The target is TolA, a cell envelope integrity protein of Enterobacteriaceae.

Target sequence: MKYMALIITALALAGCAHKAPSSPKVSQSTDVAAYAAEFRNAVQAKIYDADMYAGNNCVLQISMQRDGKINDVTAQGGDPALCQAAIKAVQVAEIPAPPTDEIYNKVKNARLDFAL

Starting antibody Fv, with each chain numbered sequentially: VH: EVKLHQSGAELVNPGASVKISCKAPGYFFLDAEMEWVKQRPGHGLEWIGEIFEDLLFSNYNEKFKDKATFTADTSSNTAYMQLSSLTSDDSAVYYCAKDVTEYWGQGTTVTVSS VL: DIELTQSPSSMYASLGERVTITCKASQDIGDRLNWFQQKPGKSPKTLIYHASDLADGVPSRFSGSGSGQDYSLIISSLEFEDMGIYYCLQDAFTPSTFGGGTKLELK

All structures and changes in binding described here are computed predictions, and none has been measured.

What does heavy D31H + light Y49S do to the starting design, our first baseline? Heavy D31 has no lasting target contact, while light Y49 rests against target P24.

Result: The pair is expected to reduce affinity and is dropped. The variant cannot be placed reliably on the target. Serine may be too small to cover P24, but either replacement could be responsible.

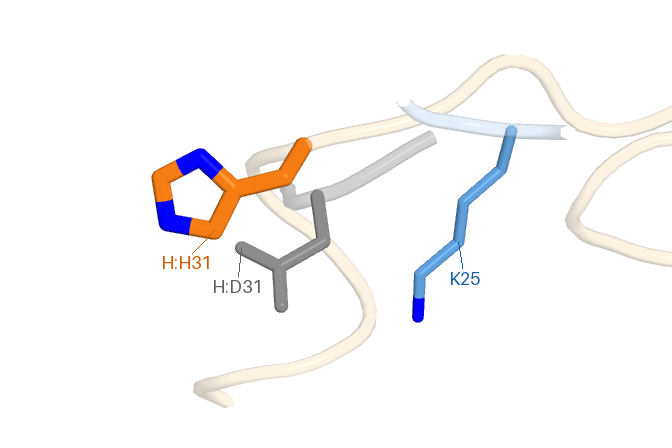
Heavy D31H near target K25, overlaid on the baseline pose, with the old side chain gray, the new one orange and the target blue. Each close-up shows one of several predicted models, with close polar atoms joined by dashes; only those that persist from model to model count as bonds in the text.

How does heavy F57E + light R32N fare? Heavy F57 nestles among target A36, V107, A110 and L112, and light R32 touches and hydrogen-bonds to target Q28.

Result: Reduced affinity is expected, so the baseline stands. No dependable binding pose emerges. Putting a charged glutamate into a nonpolar patch is a plausible cause, though it is not tested alone.

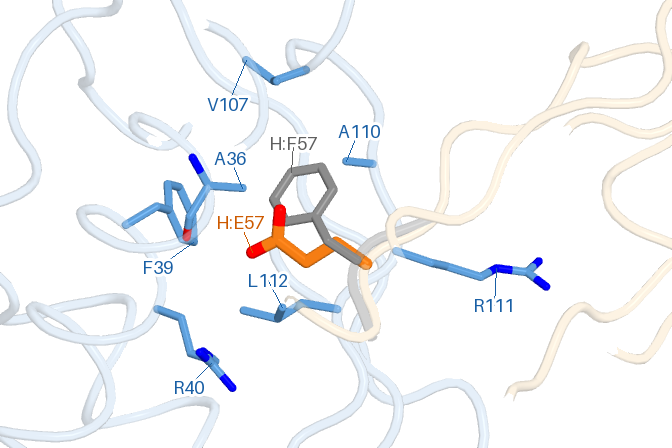
Heavy F57E overlaid on the baseline pose, near target A36, V107, A110 and L112.

What about light G30R, at a CDR-L1 glycine with no persistent target contact?

Result: This replacement is expected to reduce affinity and is set aside. The bound arrangement is uncertain, leaving no contacts to explain the outcome.

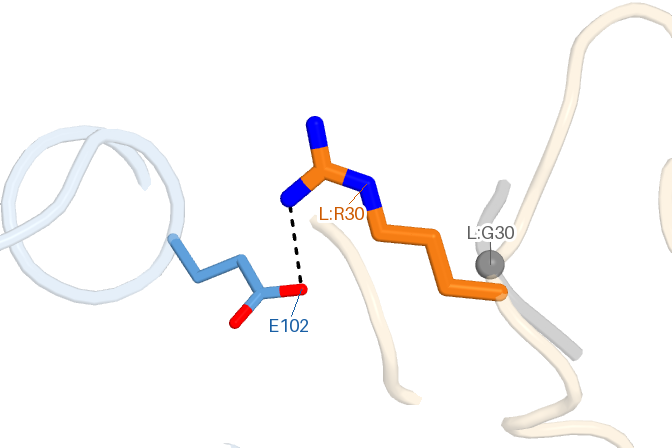
Light G30R beside target E102.

What follows from heavy E33Y + L56P + F57R? Heavy E33 hydrogen-bonds to target S29, heavy L56 touches target D113 and pairs with its backbone, and heavy F57 covers the nonpolar patch.

Result: The variant is expected to reduce affinity and is discarded. It has no trustworthy pose. Proline lacks a backbone NH and may disturb the pairing, and arginine may suit the patch poorly, but the effects cannot be separated.

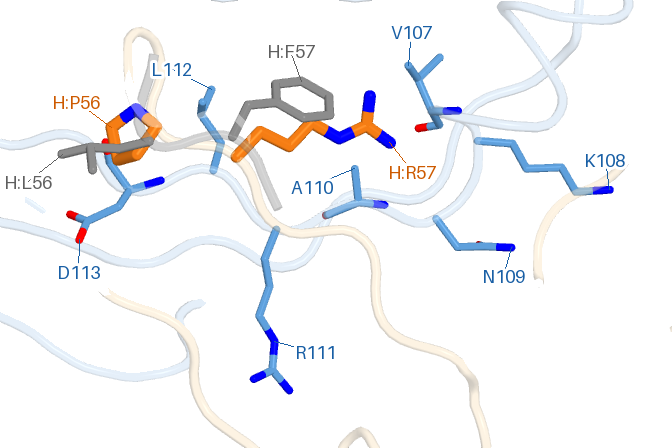
Heavy L56P + F57R overlaid on the baseline pose, along target V107 to D113.

How does heavy D54Y + light A92K compare? Heavy D54 makes no regular target contact, and light A92 only grazes target N105.

Result: Together they are expected to reduce affinity, and neither is kept. With no reliable model of the complex, the cause remains open.

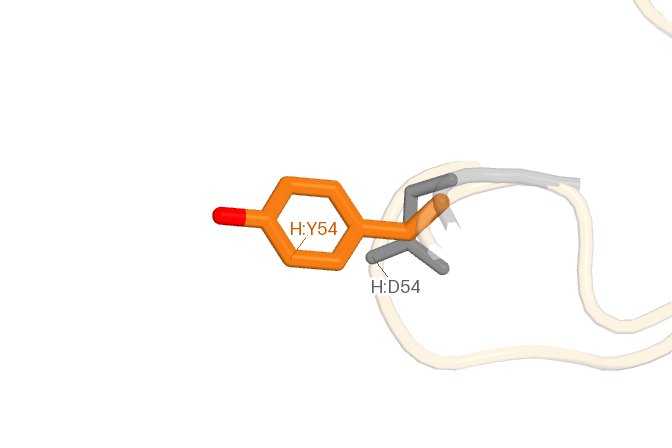
Heavy D54Y, with no target residue near enough to draw.

What happens with light F93D, in CDR-L3, where the phenylalanine leans on target N105?

Result: It is expected to enhance affinity and enters the baseline. Light D93 still touches N105 and adds a salt bridge to target K108, while heavy E50 gains one to target K106. An acid probably suits this lysine-rich stretch better than an aromatic ring.

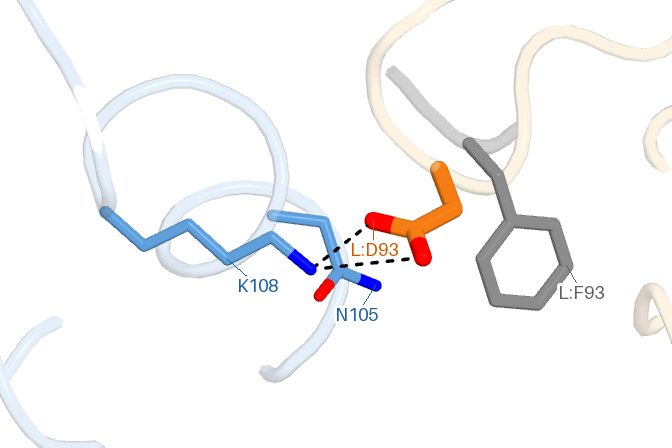
Light F93D with target N105 and K108.

What is the effect of heavy T101A, in CDR-H3, where the threonine lies against target K25?

Result: Affinity is expected to stay about the same, and the baseline keeps threonine. Alanine loses the contact, while heavy D99 picks up target V26. The lost contact may be minor, or offset by the new one.

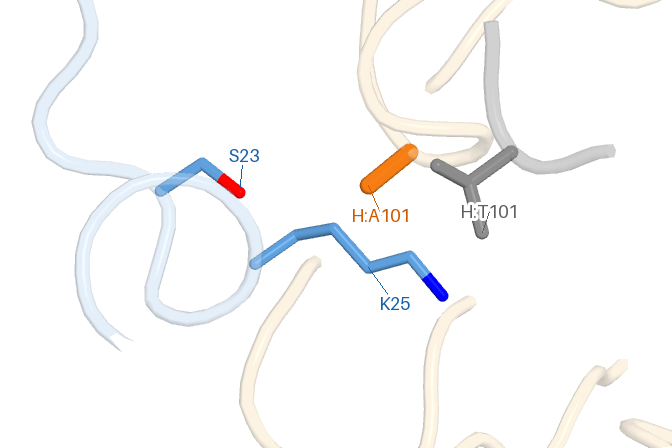
Heavy T101A near target S23 and K25.

What comes of heavy E50H + F52D? In CDR-H2, E50 forms the salt bridge to target K106 and F52 sits against target V32.

Result: This variant is expected to reduce affinity greatly and is rejected. No credible pose is found. Removing a charge pair while placing an acid beside a nonpolar valine could explain the loss, though each replacement's share is unknown.

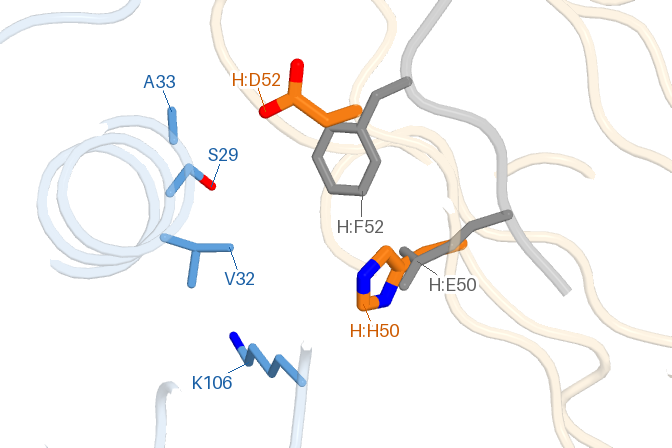
Heavy E50H + F52D with target S29, V32, A33 and K106.

How does light A92Y fare? In the current baseline, this alanine hydrogen-bonds through its backbone to target N105.

Result: Enhanced affinity is expected, and the replacement is carried forward. Light Y92 preserves the backbone bond and also lies against target E102. The larger side chain probably helps by reaching surface that alanine cannot, although size alone may not suffice, given the earlier variant with lysine here.

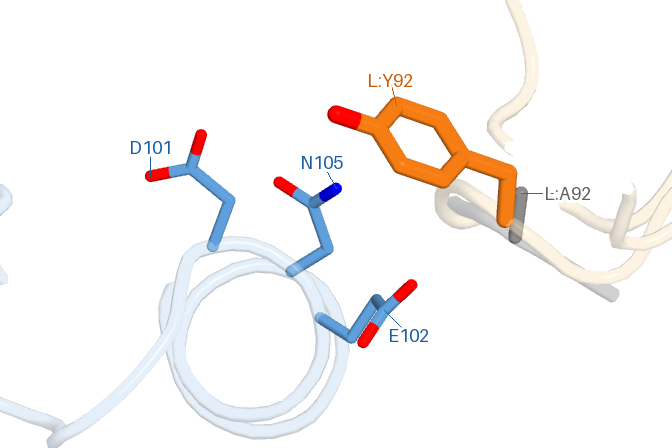
Light A92Y with target D101, E102 and N105.

What does heavy T101E do, now that the threonine only brushes target K25?

Result: Little change in affinity is expected, so the baseline stays. Glutamate also just brushes K25 and forms no salt bridge. A nearby opposite charge is apparently not enough.

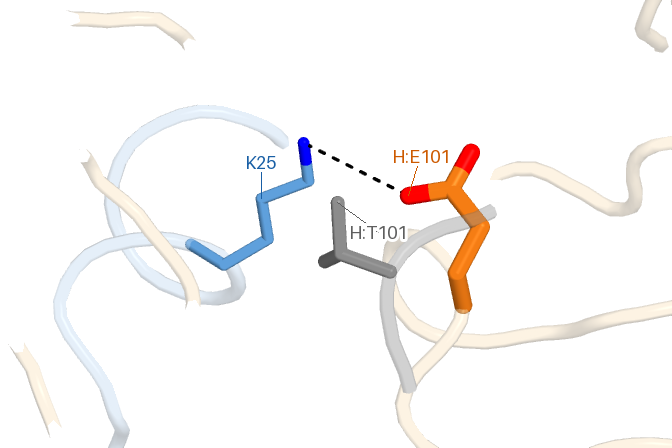
Heavy T101E beside target K25.

What about heavy S58N + light H50Y + light Y92F? Heavy S58 pairs backbone to backbone with target R111, light H50 touches target P24, and light Y92 contacts target E102 and N105.

Result: The combination is expected to reduce affinity sharply and is dropped. The pose shifts, with heavy L56 trading its packing against target D113 for R40, L112 and F114. The backbone bonds to R111 and N105 survive, but light Y50 loses P24 and light F92 loses E102. These losses may matter, though no single replacement can be blamed.

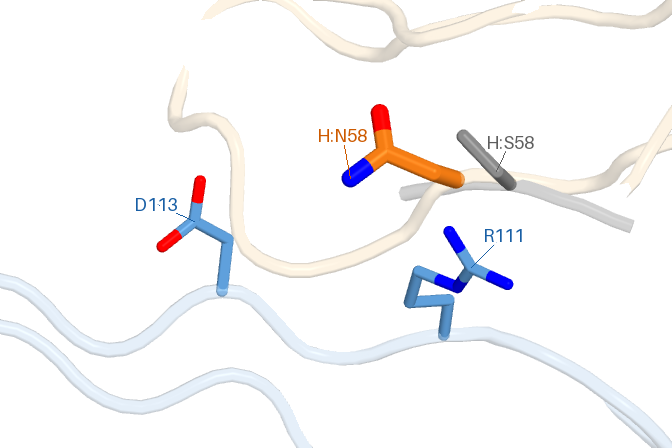
Heavy S58N with target R111 and D113.

How does light G30R + R32N compare? Light G30 has no stable target contact, while light R32 hydrogen-bonds to target Q28 and sits near the like charge of target K25.

Result: The pair is expected to enhance affinity and joins the baseline. In a shifted pose, light R30 forms a salt bridge to target D101, light N32 hydrogen-bonds to target E102, and light Y49 meets K25. Moving the positive charge plausibly swaps repulsion for attraction. Since G30R alone fares worse in the starting design, its value seems to depend on R32N or the intervening replacements.

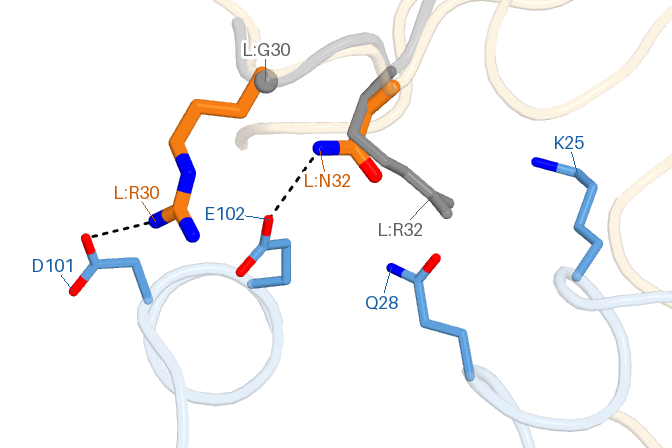
Light G30R + R32N with target K25, Q28, D101 and E102.

What follows from heavy F57M + light D91N + light D93N? Heavy F57 occupies the nonpolar patch, and light D91 and D93 form salt bridges to target K25 and K108, respectively.

Result: Affinity is expected to hold roughly steady, and the variant is not adopted. Heavy M57 covers the same patch, light N91 only skims target Q28 and K106, and light N93 hydrogen-bonds to K108 while still touching N105. Heavy D99 and heavy E102 gain contact with K25, perhaps helping to offset the lost salt bridges.

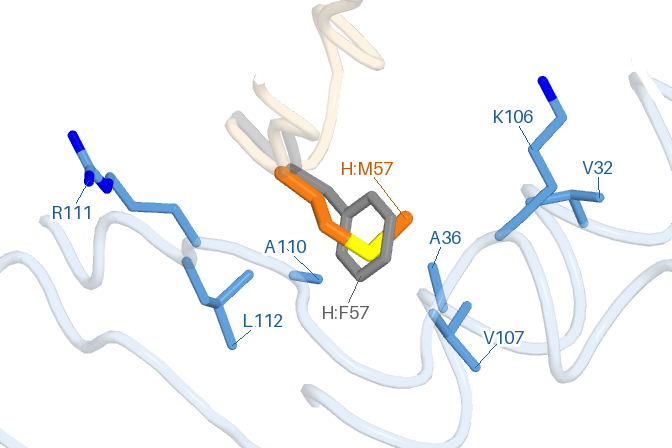
Heavy F57M near target A36, V107, A110 and L112.

What happens with heavy E33N + L55V? Heavy E33 hydrogen-bonds to target S29, while heavy L55 lies along target A33, A36 and A37 and bonds through its backbone to target R40.

Result: This variant is expected to enhance affinity and becomes the baseline. Heavy N33 scarcely reaches S29, and heavy V55 retains A36 and A37. Contacts are lost rather than gained, so they do not explain the improvement.

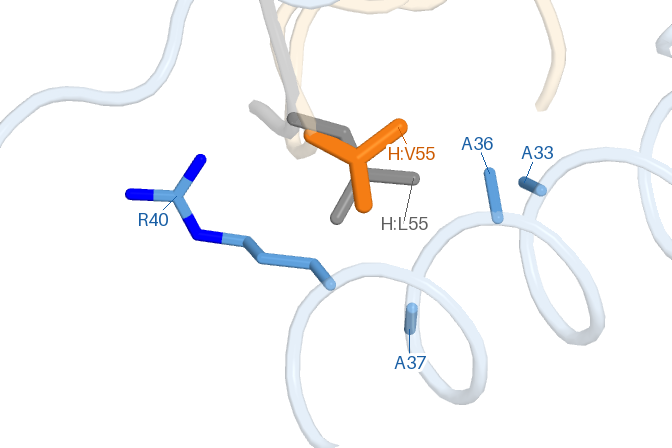
Heavy L55V with target A33, A36, A37 and R40.

What is the effect of heavy F52W + L56F? Heavy F52 touches target S29, V32 and A33, and heavy L56 meets target D113 through packing and backbone pairing.

Result: Expected affinity is essentially unchanged, and so the baseline remains. Heavy W52 hydrogen-bonds to S29 and touches V32, A33 and target K106, which heavy E50 now also rests against. Heavy F56 preserves the D113 contacts. Larger rings seem tolerated here without clear benefit.

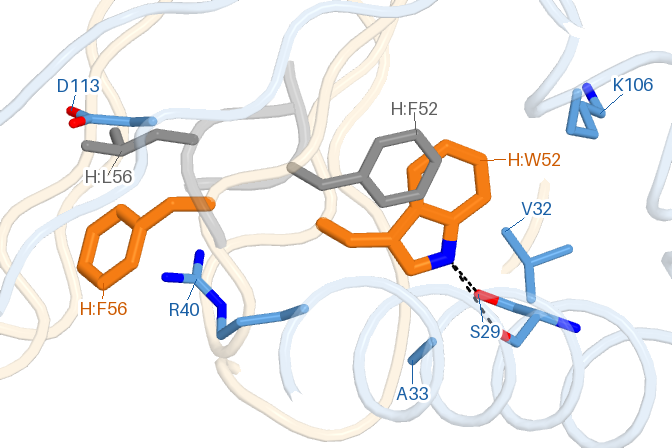
Heavy F52W + L56F near target S29, V32, A33, K106 and D113.

How does heavy F29L + F57L + T101M fare? Heavy F29 and T101 have no consistent target contact, while heavy F57 covers target A36, V107, A110 and L112.

Result: The replacements are expected to enhance affinity and are all kept. Heavy L29 reaches target H18 and K19, heavy L57 keeps only A36 and A110, and heavy M101 finds no lasting partner. Heavy D31, N33 and E50 gain contacts with target T30, S29 and K106, respectively. Closer engagement of CDR-H1 may account for the gain, but no replacement is isolated.

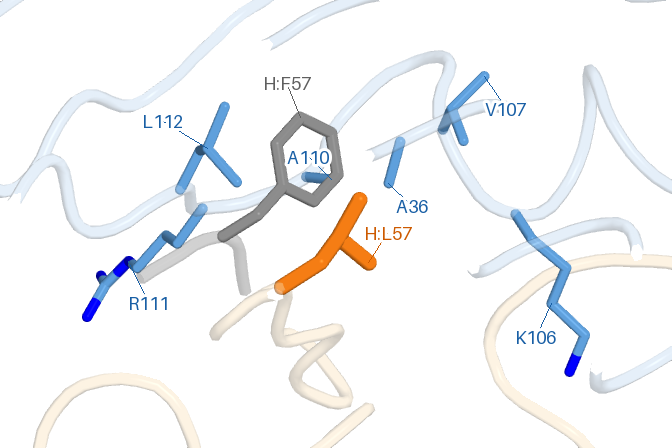
Heavy F57L near target A36, V107, A110 and L112.

This last variant is the best overall, and is expected to enhance affinity greatly relative to the start. It carries heavy F29L + E33N + L55V + F57L + T101M and light G30R + R32N + A92Y + F93D.

Final sequences: VH: EVKLHQSGAELVNPGASVKISCKAPGYFLLDANMEWVKQRPGHGLEWIGEIFEDVLLSNYNEKFKDKATFTADTSSNTAYMQLSSLTSDDSAVYYCAKDVMEYWGQGTTVTVSS VL: DIELTQSPSSMYASLGERVTITCKASQDIRDNLNWFQQKPGKSPKTLIYHASDLADGVPSRFSGSGSGQDYSLIISSLEFEDMGIYYCLQDYDTPSTFGGGTKLELK

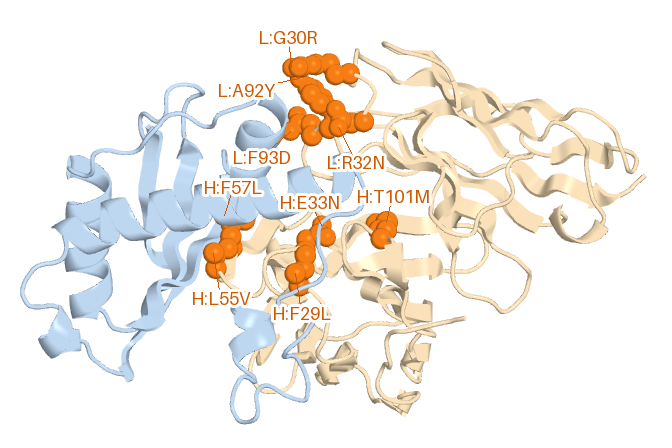
The final complex, with the target pale blue, the binder pale orange and side chains that differ from the start as orange spheres.

On the heavy chain, the predictions favor nonpolar side chains at 52, 55 and 57, facing target V32, A33, A36, A37 and A110. Phenylalanine, methionine and leucine all appear acceptable at 57. Heavy 56 and 58 pair with the target strand at D113 and R111 through their backbones, and leucine at heavy 29 extends the interface to target H18 and K19. Heavy 101 seems to matter little.

Around this core, the predictions favor matched charges: acids at heavy 50, light 91 and light 93 facing target K106, K25 and K108, although asparagines at the latter two are tolerated in one combination. The target's acidic D101 and E102 are best met by light R30 together with neutral N32, with light Y92 alongside.

The predictions disfavor charges at heavy 52 or 57, proline at heavy 56, arginines at both light 30 and 32, and replacements at light 49 or 50 that give up packing near target P24 and K25. Most of these cautions come from combined replacements, so they remain inferences.